The starting design is a 94-residue helical minibinder that lays its second and third helices against a mostly helical face of its target, a DUF6974 domain-containing protein from Rhodobacterales. Every structure here is computer-generated, and every effect on binding is a prediction drawn from those structures, not a measurement.

Target sequence: MDSINAKLVSYTVMDLSTEAELEFFISYWEKYASEYVSLLKTKGLIRWRLNRIWNKEGKFTLSQIYEYRDAEAFKECQALMDEHFEKEEHRKFFSKINVILTTSRAITLLDSDELNLS

Starting binder sequence: MSEEVIDRLKEQLNRNLEELAEKAKKKKLSKKEAEDAFEDVFSKFIASILREIAKTFKDPKDREKLREIIRELVEIEEKLAKEEYKFFMKLLKQ

Predicted structure:
């Protein structure tokens, strides 16, 4: 086996001002994540996670992790994400909170599924 | 969180919508412009409720109760928005 395909990973850290805003934002994803993730999987999203960051006292922070098949999948998913969040229903939800986003994008260098662990 | 605080916030919302309707009629706003202004006022009302919930449930041990209240808010928010929109639109037709 002569090649390993690189996966793209997007990390987004989301800071909210209060516990109430954090829970309000979590409720959004509980309502829409299935629809949203199902759409992205048609274009090469491999995995999605929403996490509560618990070890930063005084902060109300979530993270989202997206794993993409390749760069084409990332590009196509980005277009679908833009369309999703431009819809009035979703824009109205986010107008009720103040969230600060910090996004990092990475290429996977090592993956345990491709390691020889025997 | 007390019902009195929620009632006061609803009274403020209705007062803000009355003021908005008068302004919209005076300036002859289009339906689209009036609807956008309504959404801004309603969004600020919801943000105010979130702030009051945050004040009420600061203790980490109240986290589950806070979560339940937020889920209830999300469930009723659409119905309340429709009711307040109808109220606002009636004011515009006066």
């Amino acid at each position: 086996m002569d090649s390993i395909n690189a996966k793209l990973v997007s990390y987004t850290v989301m800071d909210l001002s209060t516990e109430a805003e954090l829970e309000f934002f979590i409720s959004y994803w509980e309502k829409y994540a299935s629809e949203y993730v199902s759409l992205l999987k048609t274009k090469g999203l491999i995995r999605w996670r929403l996490n509560r960051i618990w070890n930063k006292e005084g902060k109300f922070t979530l993270s989202q992790i997206y794993e993409y098949r390749d760069a084409e999948a990332f590009k196509e998913c980005q277009a679908l994400m833009d369309e999703h969040f431009e819809k009035e229903e979703h824009r109205k939800f986010f107008s009720k909170i103040n969230v600060i986003l910090t996004t990092s994008r990475a290429i996977t260098l090592l993956d345990s599924d491709e390691l020889n662990l025997s | 969180m007390s019902e009195e605080v929620i009632d006061r916030l609803k009274e403020q919302l209705n007062r803000n919508l009355e003021e908005l309707a008068e302004k919209a009629k005076k300036k002859k706003l289009s339906k689209k412009e009036a609807e956008d202004a309504f959404e801004d006022v309603f969004s600020k009302f919801i943000a105010s409720i979130l702030r009051e919930i945050a004040k009420t449930f600061k203790d980490p041990k109240d986290r589950e109760k806070l979560r339940e209240i937020i889920r209830e808010l999300v469930e009723i928010e659409e119905k309340l928005a429709k009711e307040e929109y109808k109220f606002f639109m009636k004011l515009l037709k006066q």

The binder's Leu50, Ile53, Leu66, Ile70 and Val74 gather around the target's Ala20 and Phe24. To one side, the binder's Phe42 and Ile46 lie along the target's Lys96, while its Glu39 and Glu77 form salt bridges with the target's Lys92 and Lys96, respectively. To the other, the binder's Arg67 and Arg71 pair with the target's Glu23 and Glu30. All mutations below are in the binder, and each design is built from, and compared with, the best design so far.

The first design changes leucine 66 to histidine, isoleucine 70 to valine and glutamate 78 to asparagine, all in helix 3. Leu66 rests on the target's Glu19, Ala20 and Glu23, Ile70 meets its Ala20, Glu23 and Phe24, and Glu78 has no lasting contact. Together the substitutions are predicted to reduce affinity. Val70 keeps the same partners and Asn78 finds none, but His66 loses Glu23. The polar ring may fit less well than leucine, though the three effects cannot be separated.

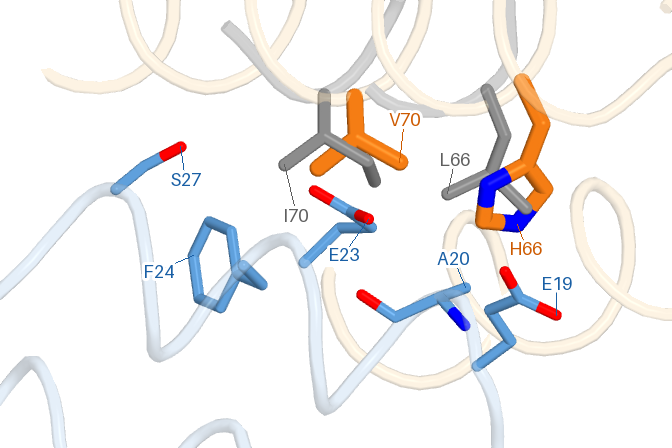
Isoleucine 70 to valine and leucine 66 to histidine near the target's Glu19, Ala20, Glu23 and Phe24, with old side chains in gray, new ones in orange and target residues in blue. Each close-up shows one of several predicted models, with close polar atoms joined by dashes; the discussion ignores those that don't recur across predictions.

Next come isoleucine 46 to tryptophan, leucine 50 to glutamine and leucine 66 to valine. Ile46 lies along the target's Lys96, Leu50 covers its Ala20 and Phe24, and Leu66 meets its Glu19, Ala20 and Glu23. The computed effect on binding is strongly negative. No reliable docking emerges, so there are no new contacts to read. Added bulk, a polar group on a greasy patch and a shortened side chain could each contribute.

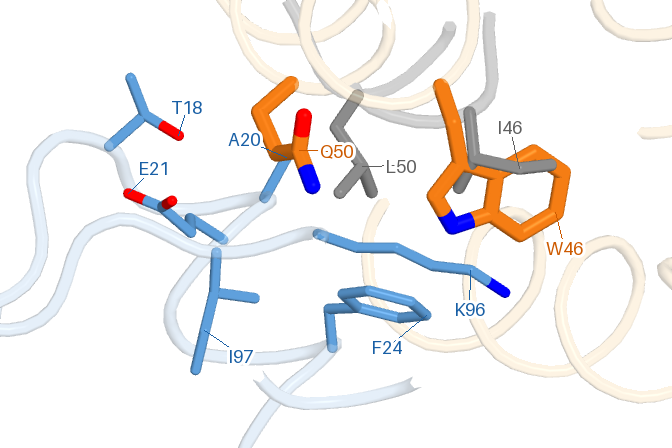
Leucine 50 to glutamine and isoleucine 46 to tryptophan, with the target's Ala20, Phe24 and Lys96.

Another design changes only leucine 50 to tyrosine, in helix 2 over the target's Ala20 and Phe24. This mutant is expected to bind far less avidly than the starting design. Its placement on the target becomes uncertain. Tyrosine is larger and more polar than leucine, and with glutamine also appearing in a poor design, the site probably prefers a medium-sized, nonpolar side chain.

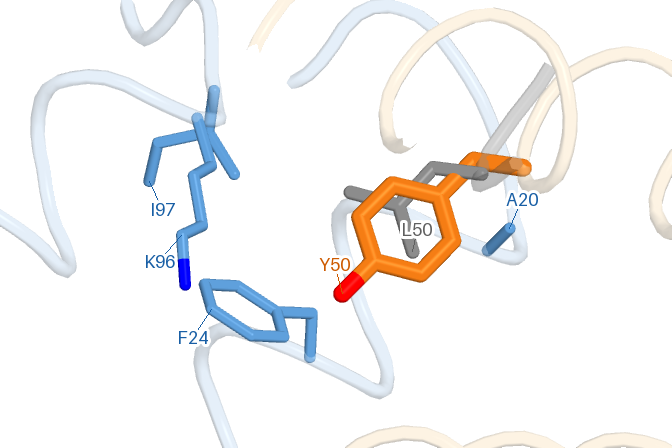
Leucine 50 to tyrosine beside the target's Ala20, Phe24, Lys96 and Ile97.

One turn along helix 2, alanine 54 to phenylalanine replaces a methyl group that touches the target's Thr18. With phenylalanine in place, the binder is predicted to underperform the starting design by a wide margin. It finds no convincing position, plausibly because the helix passes too close to the target here to admit a ring.

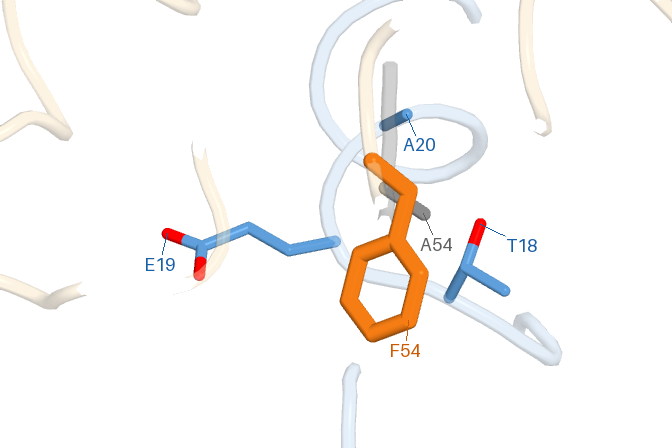
Alanine 54 to phenylalanine next to the target's Thr18, Glu19 and Ala20.

The following design combines alanine 54 to glutamine, arginine 63 to leucine and leucine 66 to glutamate. Ala54 touches the target's Thr18, Arg63 sits near its similarly charged Arg52, and Leu66 leans on its Glu19, Ala20 and Glu23. Were the binder to take on all three, the predicted result would be a large loss of binding. The complex cannot be placed with confidence. Crowding at 54 and a new negative charge between two target glutamates are both reasonable suspects.

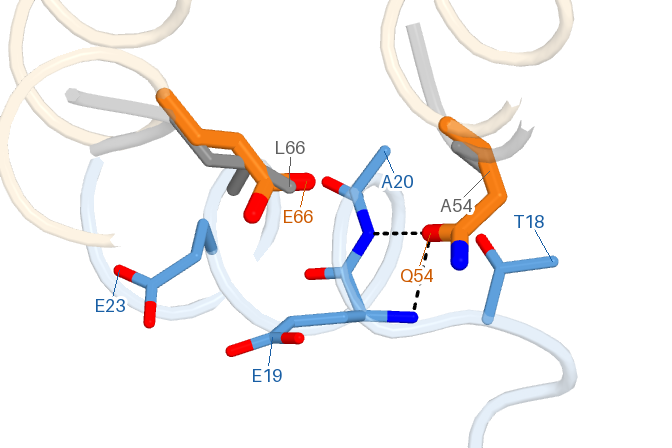
Leucine 66 to glutamate and alanine 54 to glutamine, with the target's Thr18, Glu19, Ala20 and Glu23.

In helix 3, leucine 73 to isoleucine alters a residue that only grazes the target's Phe24. The substitution is predicted to reduce affinity. Ile73 has no consistent contact, although the binder's Ile46 now reaches the target's Phe24 and its Val74 reaches Ser27. These contacts do not readily explain the loss. Isoleucine branches closer to the backbone and may suit the helix less well.

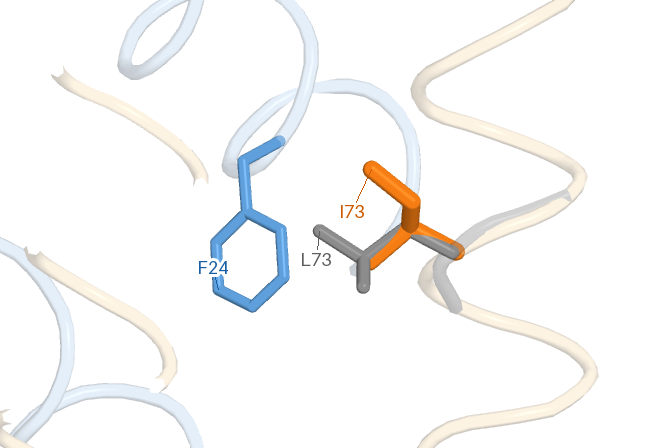
Leucine 73 to isoleucine near the target's Phe24.

Then come serine 43 to alanine, alanine 47 to phenylalanine and isoleucine 70 to valine. Ser43 hydrogen-bonds to the target's Ser95, Ala47 just brushes its Lys96, and Ile70 sits against its Ala20, Glu23 and Phe24. The predicted effect on binding is positive, and this becomes the best design so far, with all three mutations carried forward.

Ala43 gives up the hydrogen bond but nestles against the target's Ser95 and Lys96, Phe47 spans its Glu21 and Lys96, and Val70 keeps the old partners. The binder's Ile46 also gains the target's Phe24, and Leu50 gains Glu21. Helix 2 seems to fit more snugly, but no single mutation can take the credit.

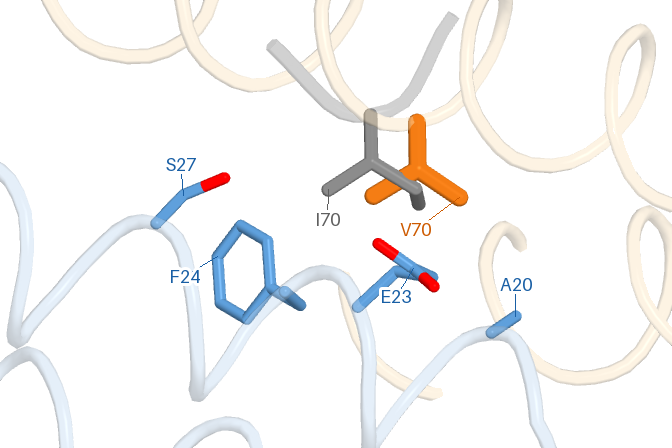
Isoleucine 70 to valine among the target's Ala20, Glu23, Phe24 and Ser27.

On this new background, arginine 63 to aspartate reverses the charge of a residue that now forms a salt bridge with the target's Glu19. The mutant is expected to bind less avidly than the best design so far. Asp63 leaves a negative charge close to Glu19, so an attraction has probably become a repulsion.

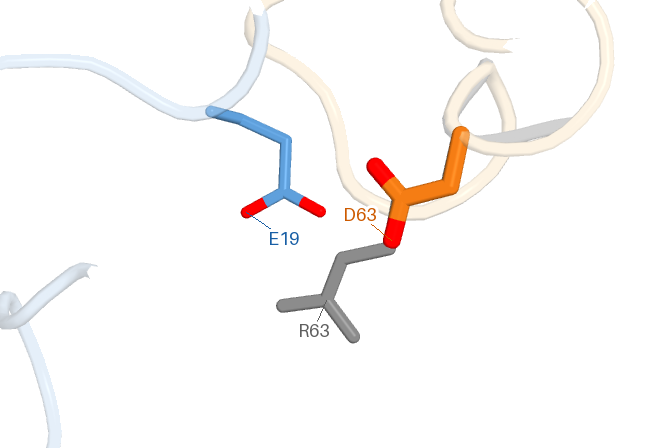
Arginine 63 to aspartate facing the target's Glu19.

The next design carries arginine 51 to lysine, arginine 71 to glutamine and glutamate 77 to isoleucine. Arg51 touches the target's Thr18, Arg71 pairs with its Glu23 and Glu30, and Glu77 with its Lys96. With these in place, the binder is predicted to fall far short of the best design so far.

The binder shifts. Lys51 skims the target's Glu21, Gln71 skims its Ser27 and Glu30, and Ile77 settles on its Phe24 and Phe93. Some contacts form elsewhere, but the binder's Glu39 loses the target's Lys92, and Ala43 loses Ser95. Removing salt bridges on both flanks may leave the helices free to slide.

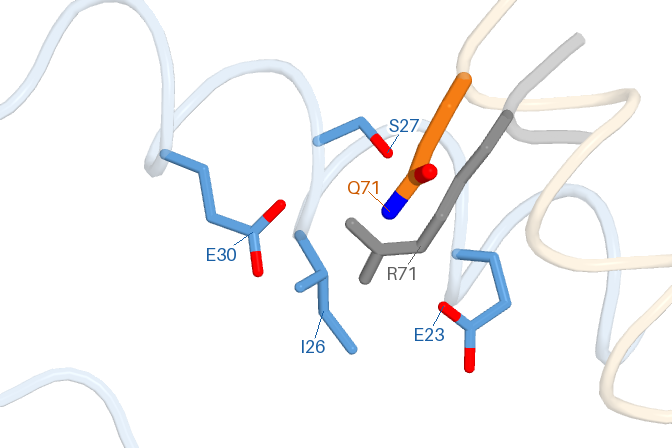
Arginine 71 to glutamine, with the target's Glu23, Ile26, Ser27 and Glu30.

Another trio is glutamate 39 to methionine, leucine 66 to phenylalanine and glutamate 77 to phenylalanine. The glutamates pair with the target's Lys92 and Lys96, and Leu66 rests on its Glu19, Ala20 and Glu23. Adopting all three would bring a large loss of predicted binding.

Met39 lies against the target's Lys92, Phe93 and Lys96, Phe66 keeps leucine's partners, and Phe77 meets the target's Phe24. The binder moves, and its Ala43, Ile46 and Ile53 lose the target's Ser95, Lys96 and Ala20, respectively. The new hydrophobic contacts apparently fail to make up for the original charge pairs and fit.

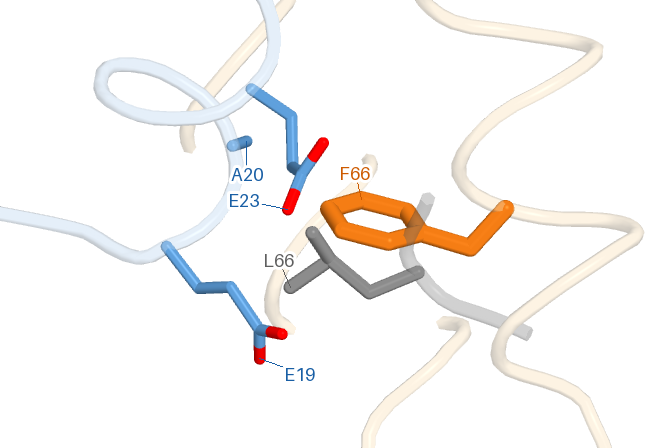
Leucine 66 to phenylalanine against the target's Glu19, Ala20 and Glu23.

Glutamate 77 to phenylalanine now appears alone, replacing a salt-bridge partner of the target's Lys96. The substitution is predicted to reduce affinity sharply. Phe77 again turns to the target's Phe24 and the binder moves, with Glu39 losing its bridge to the target's Lys92 and Ala43 leaving Ser95 and Lys96. New salt bridges form elsewhere. Every design with a hydrophobic residue at 77 has shifted, which suggests that the glutamate holds the helices in register.

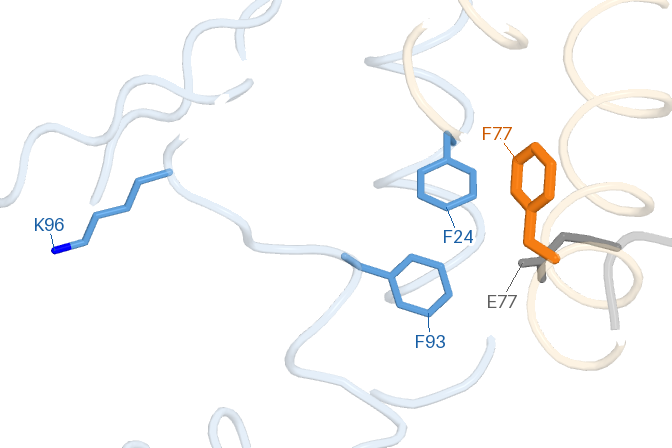
Glutamate 77 to phenylalanine among the target's Phe24, Phe93 and Lys96.

Alanine 54 to valine adds two methyl groups to the residue touching the target's Thr18. The computed effect on binding is negative. Val54 meets the target's Glu19 and Ala20 instead, and the displaced binder gains some contacts while losing those of its Glu39 with the target's Lys92, Ala43 with Ser95 and Ile46 with Phe24. Taken with phenylalanine and glutamine, valine suggests there is little room here for more than alanine.

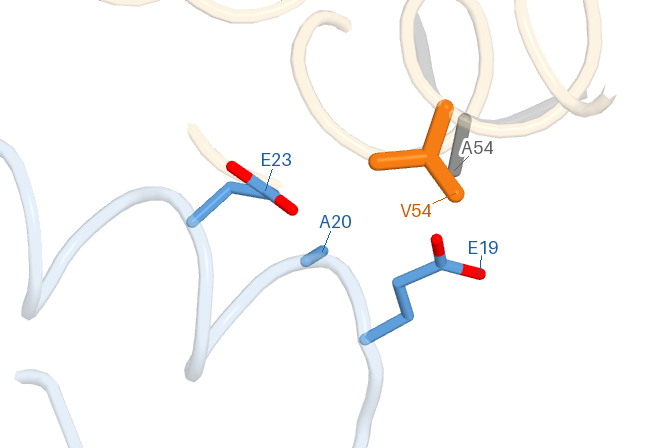
Alanine 54 to valine near the target's Glu19, Ala20 and Glu23, with the old binder laid onto the new pose.

Next door, isoleucine 53 to methionine changes a side chain that presses on the target's Ala20. This mutant is expected to bind less avidly than the best design so far. Met53 makes only glancing contact with Ala20. Both residues are hydrophobic, so shape is the likely difference: compact, branched isoleucine may fill this spot better than a flexible chain.

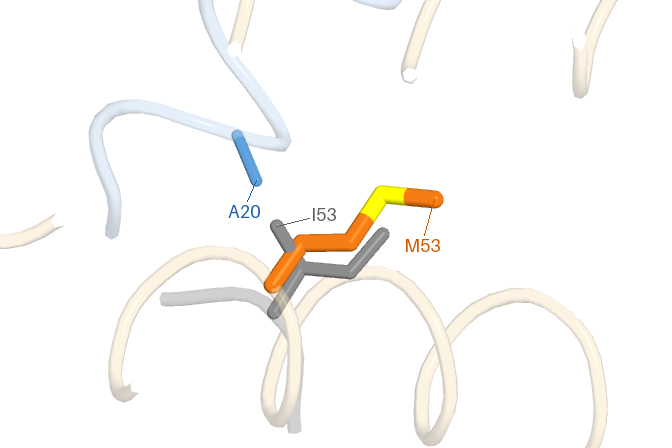
Isoleucine 53 to methionine beside the target's Ala20.

In helix 1, aspartate 7 to glutamate lengthens a residue with no persistent target contact. With glutamate in place, the binder is predicted to roughly match the best design so far. Glu7 keeps the same charge and also stays clear of the target, so little change makes sense. The mutation is not kept.

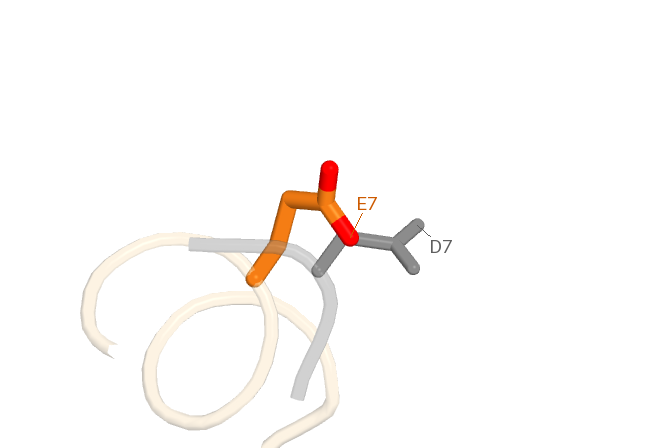
Aspartate 7 to glutamate, with no target residue close enough to be drawn.

A further design makes phenylalanine 47 to isoleucine, arginine 67 to lysine and arginine 71 to lysine. Phe47 touches the target's Glu21 and Lys96, Arg67 pairs with its Glu23, and Arg71 with its Glu23 and Glu30. Were the binder to take these on, predicted binding would be about the same, and they are not carried forward.

Ile47 retains only the target's Lys96, Lys67 touches Glu23 without a salt bridge, and Lys71 scarcely reaches Glu30. The thinner contacts do not explain the tie. The ring at 47 may be dispensable, and keeping positive charge near the acidic patch may be enough.

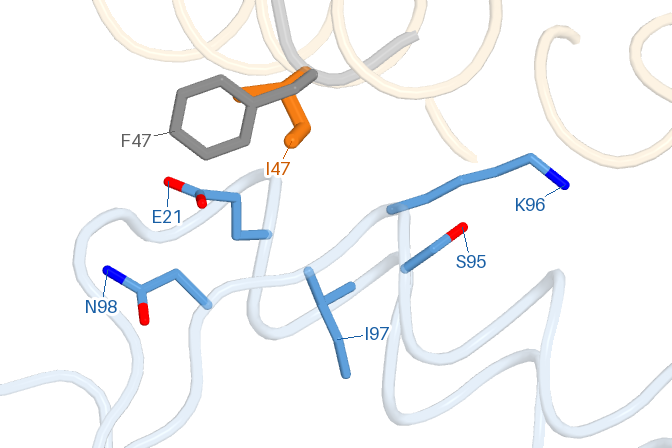
Phenylalanine 47 to isoleucine, with the target's Glu21, Ser95, Lys96 and Ile97.

Phenylalanine 47 to serine puts a small polar group in place of the ring lying against the target's Glu21 and Lys96. The substitution is predicted to enhance affinity, and it is kept. Ser47 hydrogen-bonds to the backbone of the target's Lys96. The binder's Arg71 also gains a hydrogen bond to the backbone of the target's Glu23, while Leu50 lets go of Glu21. Alanine, phenylalanine and isoleucine all lack a hydroxyl, so the serine's bond is a likely source of the gain.

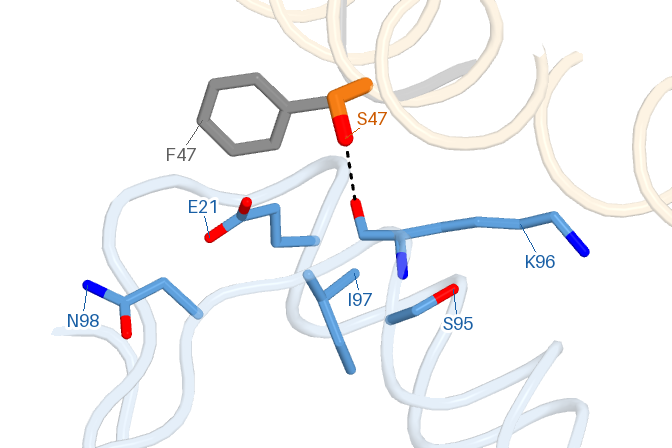
Phenylalanine 47 to serine, with the target's Glu21, Ser95, Lys96 and Ile97.

That design is the best overall. It differs from the start by serine 43 to alanine, alanine 47 to serine and isoleucine 70 to valine. Its interface is modelled with confidence, and it is predicted to bind far better than the starting design.

Final binder sequence: MSEEVIDRLKEQLNRNLEELAEKAKKKKLSKKEAEDAFEDVFAKFISSILREIAKTFKDPKDREKLREIVRELVEIEEKLAKEEYKFFMKLLKQ

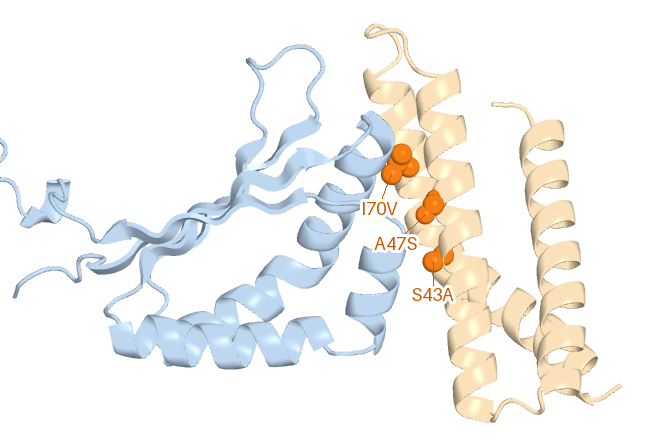
The whole final complex, with the target in pale blue, the binder in pale orange and the side chains that differ from the start as orange spheres.

For this target, the predictions favor a close-fitting aliphatic center over its Ala20 and Phe24, supplied by the binder's Ile46, Leu50, Ile53, Val70 and Val74, with Leu66 at the edge. They favor small residues where helix 2 runs near the target: alanine at 54 by Thr18, serine at 47 to bond with the backbone of Lys96, and alanine at 43 by Ser95, although that mutation and Val70 were never tested alone.

Around this center, they favor complementary charge. The binder's Glu77 pairs with the target's Lys96 and its Glu39 with Lys92, while positive residues at 63, 67 and 71 face the target's Glu19, Glu23 and Glu30. Lysine appears tolerable at 67 and 71. The changes to avoid are extra bulk at 54, a large or polar side chain at 50, a negative charge at 63 and a hydrophobic residue at 77. Even the conservative swaps to methionine at 53 and isoleucine at 73 are predicted to weaken binding.